Client: The target is the bacterial ribonuclease VapC: MLVIDASALVLAVVDTTSRGAAVRQQLLSGVAAPHLVDAECGQALRGLVHRGVLPADRAATSLAAARDLVVQRYPVAPLQSRAWELRDNLSFYNATYVALAEVLDARLLTADRRLATAPGPECPIDLA

The starting nanobody, numbered sequentially along its chain, is: EVQLVESGGGLVQAGGSLRLSCVASGITISGLLMAWYRQPPGNERDWVATIIVYLGQYADSVKGRFTVSRDNAKNTLYLQMNSLEPEDTATYYCWDNKHQIWGQGTLVTVSS

Predicted complex (target, then binder):
């Protein structure tokens, strides 16, 4: 099982380069995420529209696709204690994804280099 | 019940073309991450092409010759295969990522 964060998920639905292609290949085995991923994806795609990177209709289609890429979602509340332990090295949002990957004994896929190199996580982290 | 059914395979001479179809039932495939794979006789199943939304990508061995597309009105995924070579001989499978399911496959045989 692979856990994905919003940064990598957005690449999967938007990025036309080999980077996005590589992410999409990894998602064919199915991915999990905390429920918060949907809001984070929405915020990220909204940002792309506001910066003129992506037309609004394309962003709406991409958001629906991102929703459908995640095959299993998990509540955040049970992850809170472990995420709190990681707070000094990771944002709480990033720590939530790490906590899920640790609980599932899974890898975490991210496009965030700082998350990929941060001390504290006990799960493998792959940089997209 | 979610089902994928491939069709359009057959015997074709090298240089020819075929269009494979993957008809989905029990789901709407619009926008989904879907893929075509192929399994040559006696070999492992190999990735051929992937589509999500409007984004298609292809294995190096088929780039420029194959095109993946989707018709939302017919709830059907297509693989247009041009300039077929004997090495393209395989059973072709459709994959739906959201539901983690395969179709049953359609055999393509490319003769010299």
């Amino acid at each position: 099982m692979l856990v994905i964060d919003a940064s990598a998920l957005v690449l999967a639905v938007v990025d036309t380069t080999s980077r996005g292609a590589a992410v999409r290949q990894q998602l064919l085995s199915g991915v999990a995420a905390p429920h918060l991923v949907d809001a984070e994806c929405g915020q990220a795609l909204r940002g792309l529209v506001h910066r003129g990177v992506l037309p609004a209709d394309r962003a709406a289609t991409s958001l629906a696709a991102a929703r459908d890429l995640v095959v299993q979602r998990y509540p955040v509340a049970p992850l809170q204690s472990r995420a709190w332990e990681l707070r000094d090295n990771l944002s709480f949002y990033n720590a939530t994804y790490v906590a899920l990957a640790e609980v599932l004994d899974a890898r975490l896929l991210t496009a965030d280099r700082r998350l990929a190199t941060a001390p504290g996580p006990e799960c493998p982290i792959d940089l997209a | 019940e979610v089902q994928l059914v491939e069709s359009g395979g057959g015997l074709v001479q090298a240089g020819g073309s075929l269009r494979l179809s993957c008809v989905a039932s029990g789901i709407t495939i619009s926008g989904l991450l879907m893929a075509w794979y192929r399994q040559p006789p006696g070999n492992e199943r190999d990735w051929v092409a992937t589509i999500i939304v409007y984004l298609g990508q292809y294995a190096d061995s088929v780039k420029g010759r194959f095109t993946v597309s989707r018709d939302n009105a017919k709830n059907t995924l297509y693989l247009q295969m041009n300039s077929l070579e004997p090495e393209d001989t395989a059973t072709y499978y459709c994959w739906d990522n959201k539901h983690q399911i395969w179709g049953q496959g359609t055999l393509v045989t490319v003769s010299s």

Consultant: All structures and binding effects here are computed rather than measured, so they could be mistaken.

Client: Is the nanobody a worse binder after Y54->W, in CDR2?

Consultant: No, it is predicted to bind about the same. Y54 rests against the target's R58, and tryptophan does likewise. The larger ring finds no new partner, and the starting design remains the reference for the next step.

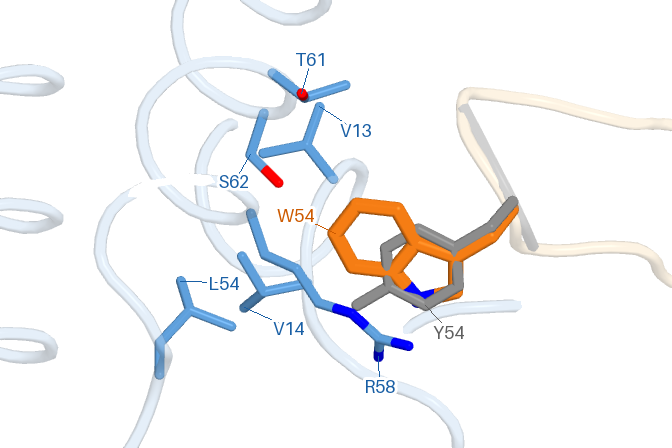
Y54->W near the target's R58, with the old side chain in gray, the new one in orange and target residues in blue. These views use one predicted model apiece and draw its polar contacts as dashes; the description keeps to bonds found in a majority of the models.

Client: Is L55->I, next door, deleterious to binding?

Consultant: No, it is predicted to be neutral. L55 lies against the target's R24, and isoleucine keeps that contact while also reaching V14 and T16. The broader contact brings no clear benefit, so leucine stays.

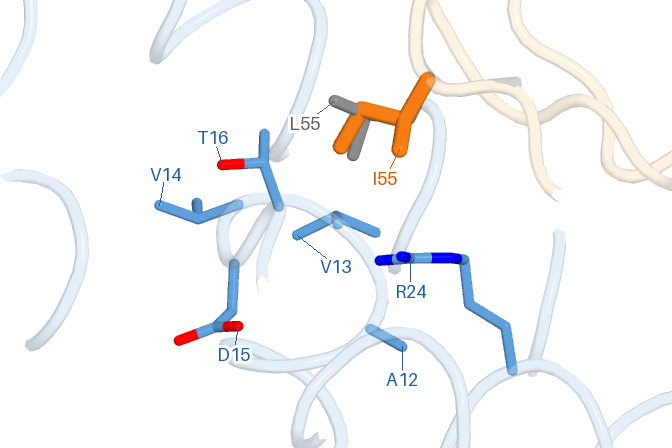
L55->I with the target's V14, T16 and R24.

Client: Does binding get worse or better with Y54->D?

Consultant: Better, according to the prediction. The tyrosine's contact with the target's R58 disappears, and aspartate has no steady partner, so the contacts don't explain the gain. A negative charge near that arginine may be favorable even without a fixed pairing. This design becomes the reference.

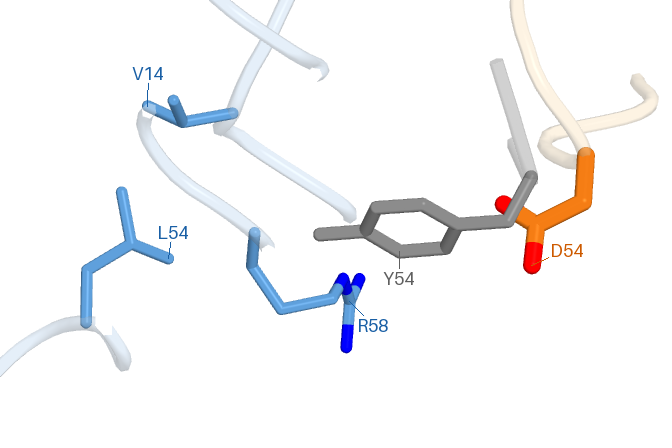
Y54->D with the target's V14, L54 and R58.

Client: Would you expect N97->D, in CDR3, to help the binder engage the target?

Consultant: No, I expect it to hinder engagement severely. In the reference, N97 only grazes the target's L27 to G30, L69 and V71. With aspartate, the binder has no reliably modelled placement. Swapping the amide for a carboxylate removes a hydrogen-bond donor and probably puts a charge where nothing compensates for it. N97 stays.

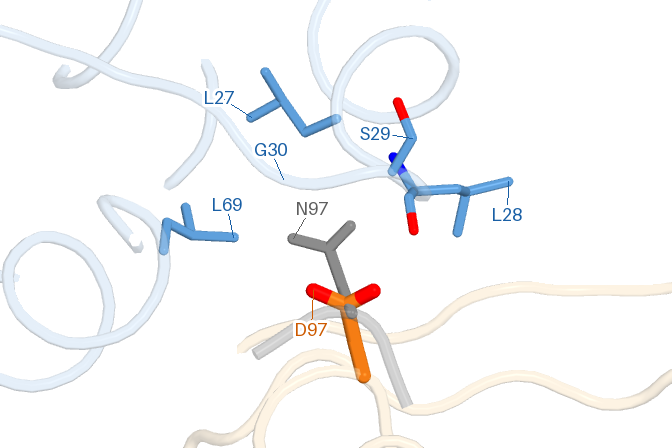
N97->D with the target's L27, L28, S29, G30 and L69.

Client: Can L32->N, in CDR1, be regarded as beneficial?

Consultant: No, it is predicted to be highly detrimental. L32 sits against the target's D68, whereas asparagine hardly reaches it. The binder's L55 picks up contacts with the target's V13 and V14, without making up the loss. Leucine's nonpolar bulk may matter for seating this loop, and we keep it.

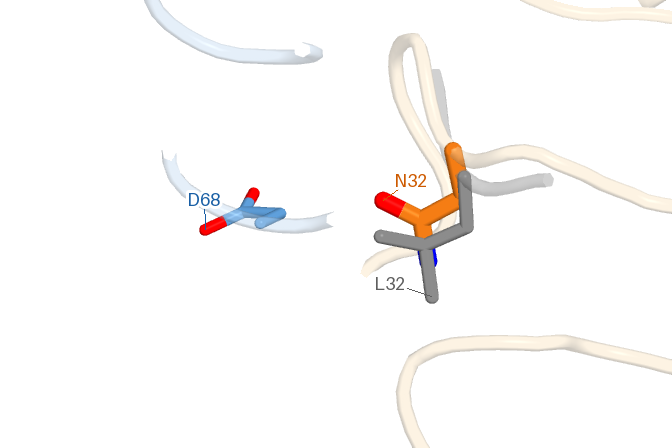
L32->N with the target's D68.

Client: Is it a worse binder than the reference after Q57->E, in CDR2?

Consultant: No, it is predicted to bind better. Q57 hydrogen-bonds to the target's R24, Q25 and the backbone of A21. Glutamate gives up those bonds, still rests on A21, and forms a salt bridge with R24. That charge pairing plausibly drives the gain. Meanwhile the binder's Q100 settles against the target's V71, and the binder's I52 loses R24 and A65. E57 joins D54 in the reference.

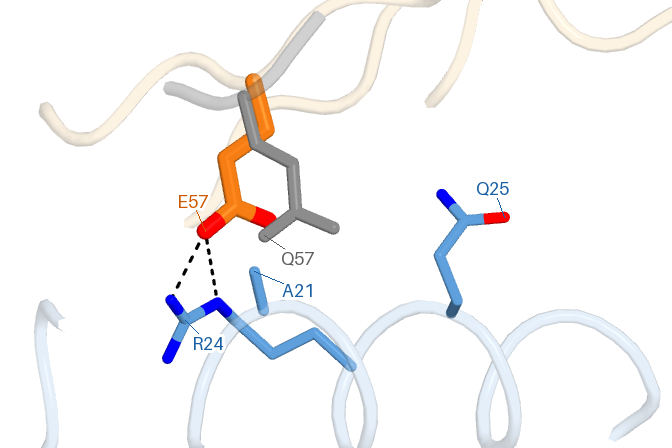
Q57->E with the target's A21, R24 and Q25.

Client: Is Q100->R, in CDR3, deleterious?

Consultant: Yes, it is predicted to be deleterious. Arginine trades glutamine's contact with the target's V71 for hydrogen bonds to the backbone of L28 and S29, and the binder's I52 regains R24 and A65. These additions don't account for a loss, but positive charge may suit this spot poorly. Q100 stays.

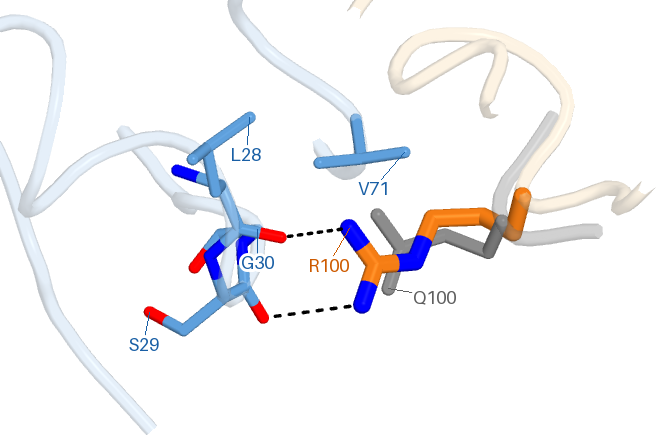
Q100->R with the target's L28, S29, G30 and V71.

Client: Does binding get worse or better with G56->I, in CDR2?

Consultant: Most likely neither, going by the model. Neither glycine nor isoleucine makes lasting contact with the target. Elsewhere, the binder's D54 forms a salt bridge with R58 and its I52 regains R24 and A65, while its N97 loses a hydrogen bond to the target's L27 backbone. The reference keeps glycine.

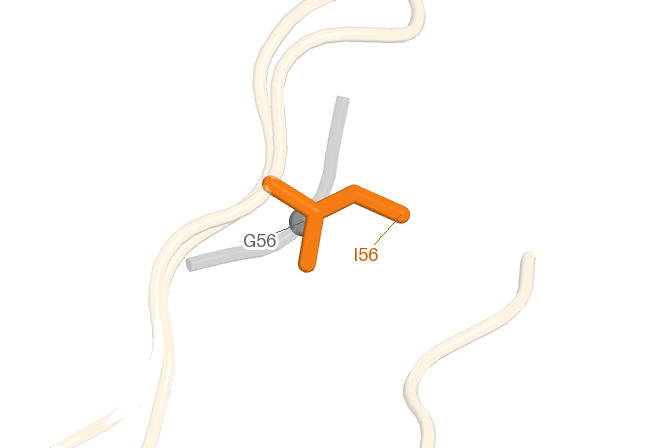
G56->I, with no target residue near enough to be drawn.

Client: Would you expect V53->L, also in CDR2, to help?

Consultant: No, predicted engagement seems unaffected. V53 touches the target's T61, and the longer leucine extends to A65, a helical turn away. The binder's I52 regains R24, but its N97 again loses the bond to L27. With no net advantage, valine remains.

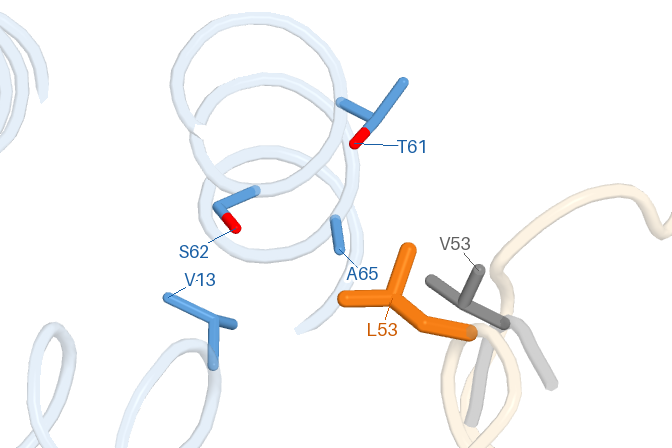
V53->L with the target's T61 and A65.

Client: Can N97->R be regarded as beneficial?

Consultant: No, it is predicted to be detrimental. In this reference, N97 hydrogen-bonds to the target's L27 backbone and lies against L28. Arginine touches L28 and G30 but loses the bond. Other contacts rearrange too, with the binder's L33 leaving L28 and its V53 leaving T61. A long, charged side chain seems to fit badly here, so the substitution is dropped.

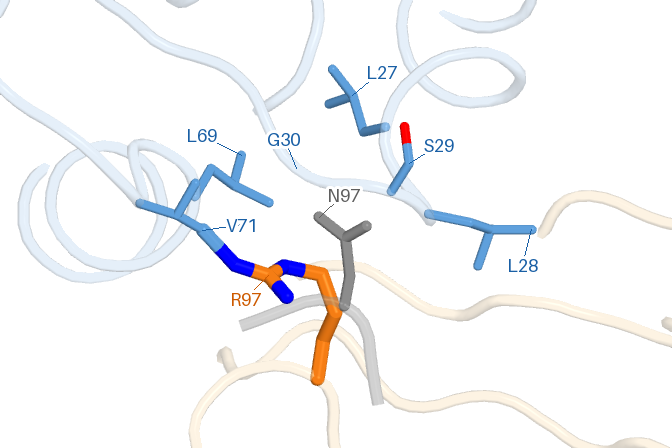
N97->R with the target's L27, L28 and G30.

Client: Is it a worse binder after V53->N?

Consultant: No, its predicted binding is about the same. Asparagine only brushes the target's T61 and A65, where valine has steady contact with T61. Since neither extending nor weakening this contact matters much, position 53 looks permissive. The reference is unchanged.

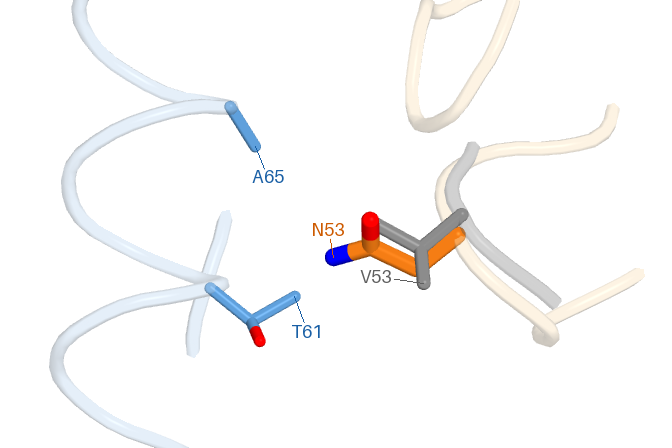
V53->N with the target's T61 and A65.

Client: Is N97->Q deleterious?

Consultant: No, it is predicted to be advantageous. Glutamine keeps the hydrogen bond to the target's L27 backbone, adds another to the L69 backbone, and nestles against L27, L28 and L69. Its extra methylene apparently lets the same neutral amide bridge both stretches of the target. The binder's Q100 also gains a bond to the L28 backbone, while its I52 meets R24 and its L55 meets T16. Q97 enters the reference.

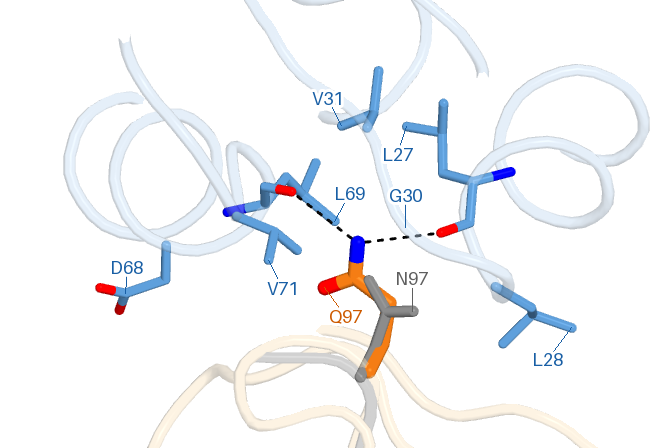
N97->Q with the target's L27, L28 and L69.

Client: Does binding get worse or better with Q100->K?

Consultant: Worse, the prediction says. Lysine loses the bond to the target's L28 backbone and only skims S29 and V71. The binder's Q97 also loosens against L27 and L69, and its L55 leaves T16. Arginine fared worse even while bonding to the backbone, so the shared positive charge is the likelier problem. We keep Q100.

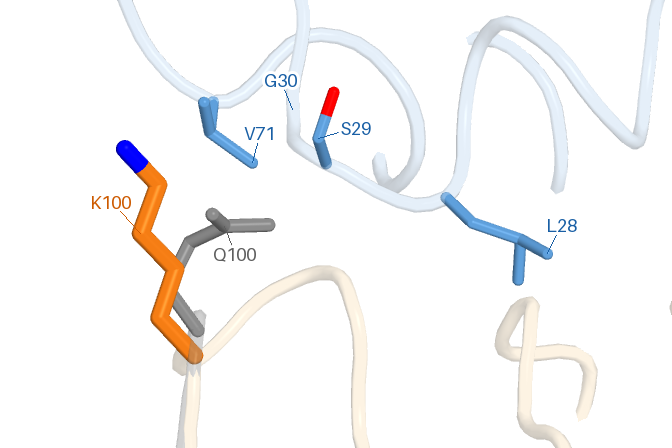
Q100->K with the target's L28, S29 and V71.

Client: Would you expect L33->Y, in CDR1, to help?

Consultant: No, I expect engagement to be unaffected. L33 sits on a nonpolar patch formed by the target's L27, L28 and L69. Tyrosine covers the same patch, and also touches R24 and hydrogen-bonds to its backbone. However, the binder's I52, L55 and Q97 each give up some contact, which may offset the gain. Leucine stays.

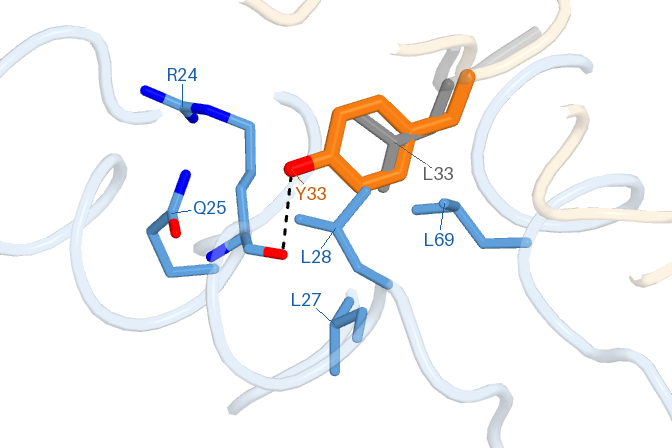
L33->Y with the target's R24, L27, L28 and L69.

Client: Can Q100->M be regarded as beneficial?

Consultant: No, it is predicted to be inconsequential. Methionine gives up the bond to the target's L28 backbone and lies along S29, G30 and V71, while the binder's Q97 loosens against L27. The bond from position 100 thus seems replaceable, and tolerance of an uncharged residue supports the charge explanation for lysine and arginine. The reference retains glutamine.

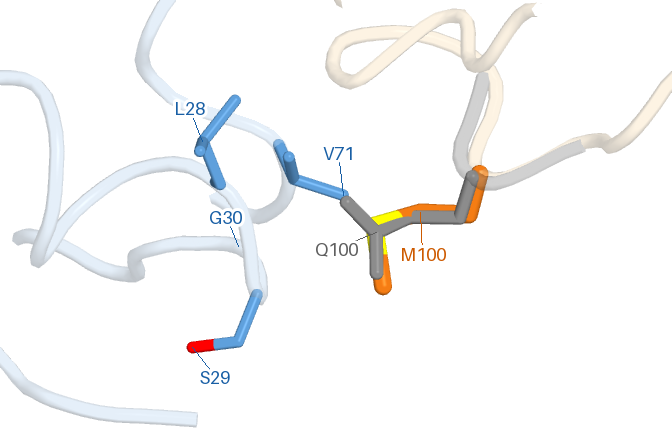
Q100->M with the target's S29, G30 and V71.

Client: Is it a worse binder after W95->V, in CDR3?

Consultant: Yes, it is predicted to bind far worse. W95 hydrogen-bonds to the target's L28 backbone, whereas valine is small, has no side-chain donor and makes no steady contact. The whole binder shifts: its L33 comes off L27 and L28, and its framework W47 moves from Q25 to L28. Tryptophan probably anchors the pose through both bulk and bonding, and it stays.

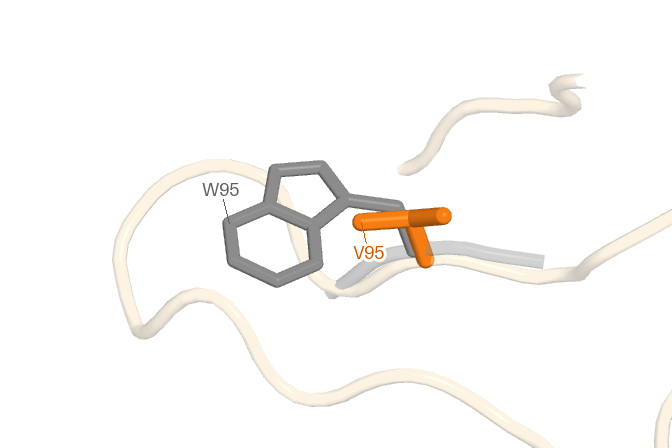
W95->V, with the old binder laid onto the new pose and no target residue near enough to be drawn.

Client: Is Q97->I deleterious?

Consultant: Yes, strongly so in the prediction. Isoleucine touches the target's L28, G30 and L69 but cannot make glutamine's bonds to the L27 and L69 backbone. The binder's L33 loses L27, its Q100 loses the bond to L28, and its K98 comes close to the like-charged R67. Even among leucines, this position appears to need a neutral hydrogen-bond donor. Q97 remains.

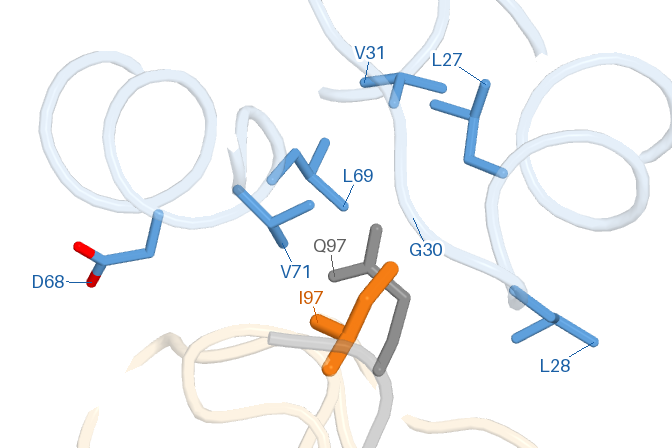
Q97->I with the target's L27, L28, G30 and L69.

Client: Does binding get worse or better with T50->N, in CDR2?

Consultant: Most likely neither, as modelled. T50 rests on the target's L28, while asparagine makes only glancing contact with Q25 and L28. Threonine's contribution appears modest, and the reference is unchanged.

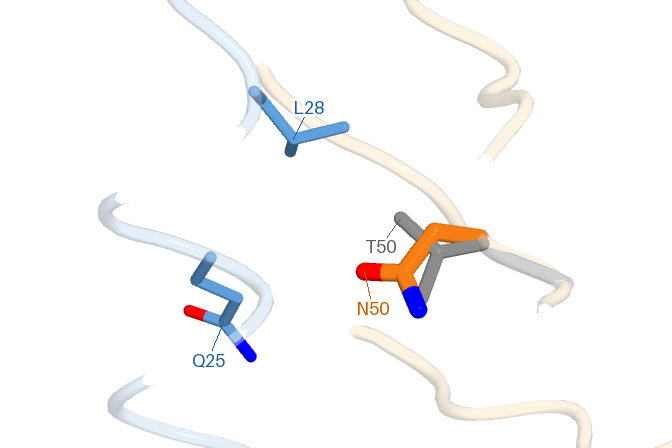
T50->N with the target's Q25 and L28.

Client: Would you expect L55->H to help?

Consultant: No, engagement looks unaffected in the prediction. L55 now lies against T16, in a target loop, and histidine does the same. Together with the isoleucine result, this suggests a tolerant position. Leucine stays.

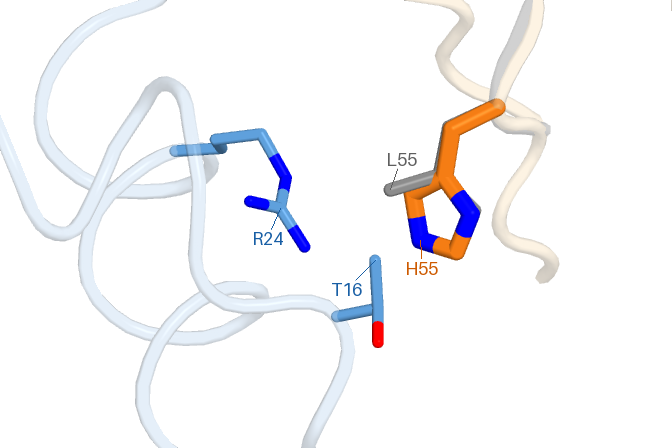
L55->H with the target's T16 and R24.

Client: Which design comes out best overall?

Consultant: The one carrying Y54->D, Q57->E and N97->Q. It has a confidently modelled interface and is predicted to bind far better than the starting nanobody. Its sequence is: EVQLVESGGGLVQAGGSLRLSCVASGITISGLLMAWYRQPPGNERDWVATIIVDLGEYADSVKGRFTVSRDNAKNTLYLQMNSLEPEDTATYYCWDQKHQIWGQGTLVTVSS

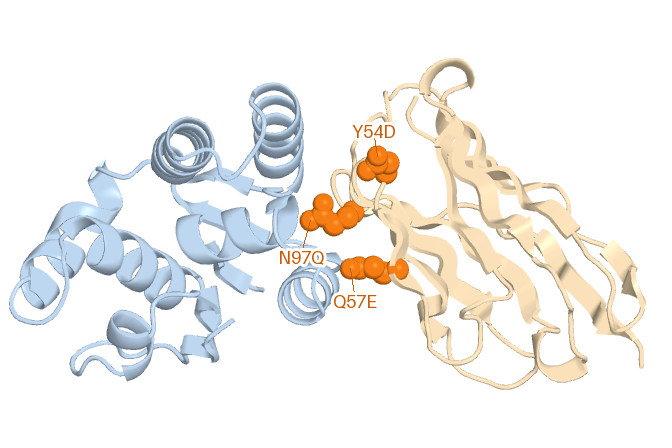
The final complex, with the target in pale blue, the binder in pale orange and the side chains that differ from the start as orange spheres.

Client: What does this target want from a binder?

Consultant: The predictions favor covering the target's L27, L28 and L69 while hydrogen-bonding to their backbone. On the binder, that means tryptophan at 95, a neutral amide at 97, with glutamine the best tried, and a sizeable hydrophobic residue at 33, either leucine or tyrosine. They also favor leucine at 32 against the target's D68. The binder's K98 forms a salt bridge with D68 too, though no step tests its importance.

In CDR2, the predictions favor negative charge near the target's arginines: glutamate at 57 to pair with R24 and, for less certain reasons, aspartate at 54 near R58. Binder positions 50, 53, 55 and 56 tolerate the substitutions tried, and position 100 accepts uncharged glutamine or methionine.

They disfavor a charged or purely hydrophobic side chain at 97, a positive one at 100, a small one such as valine at 95, and a polar one such as asparagine at 32. Extra contacts alone often bring no predicted gain, so the chemistry has to match the part of the target it faces.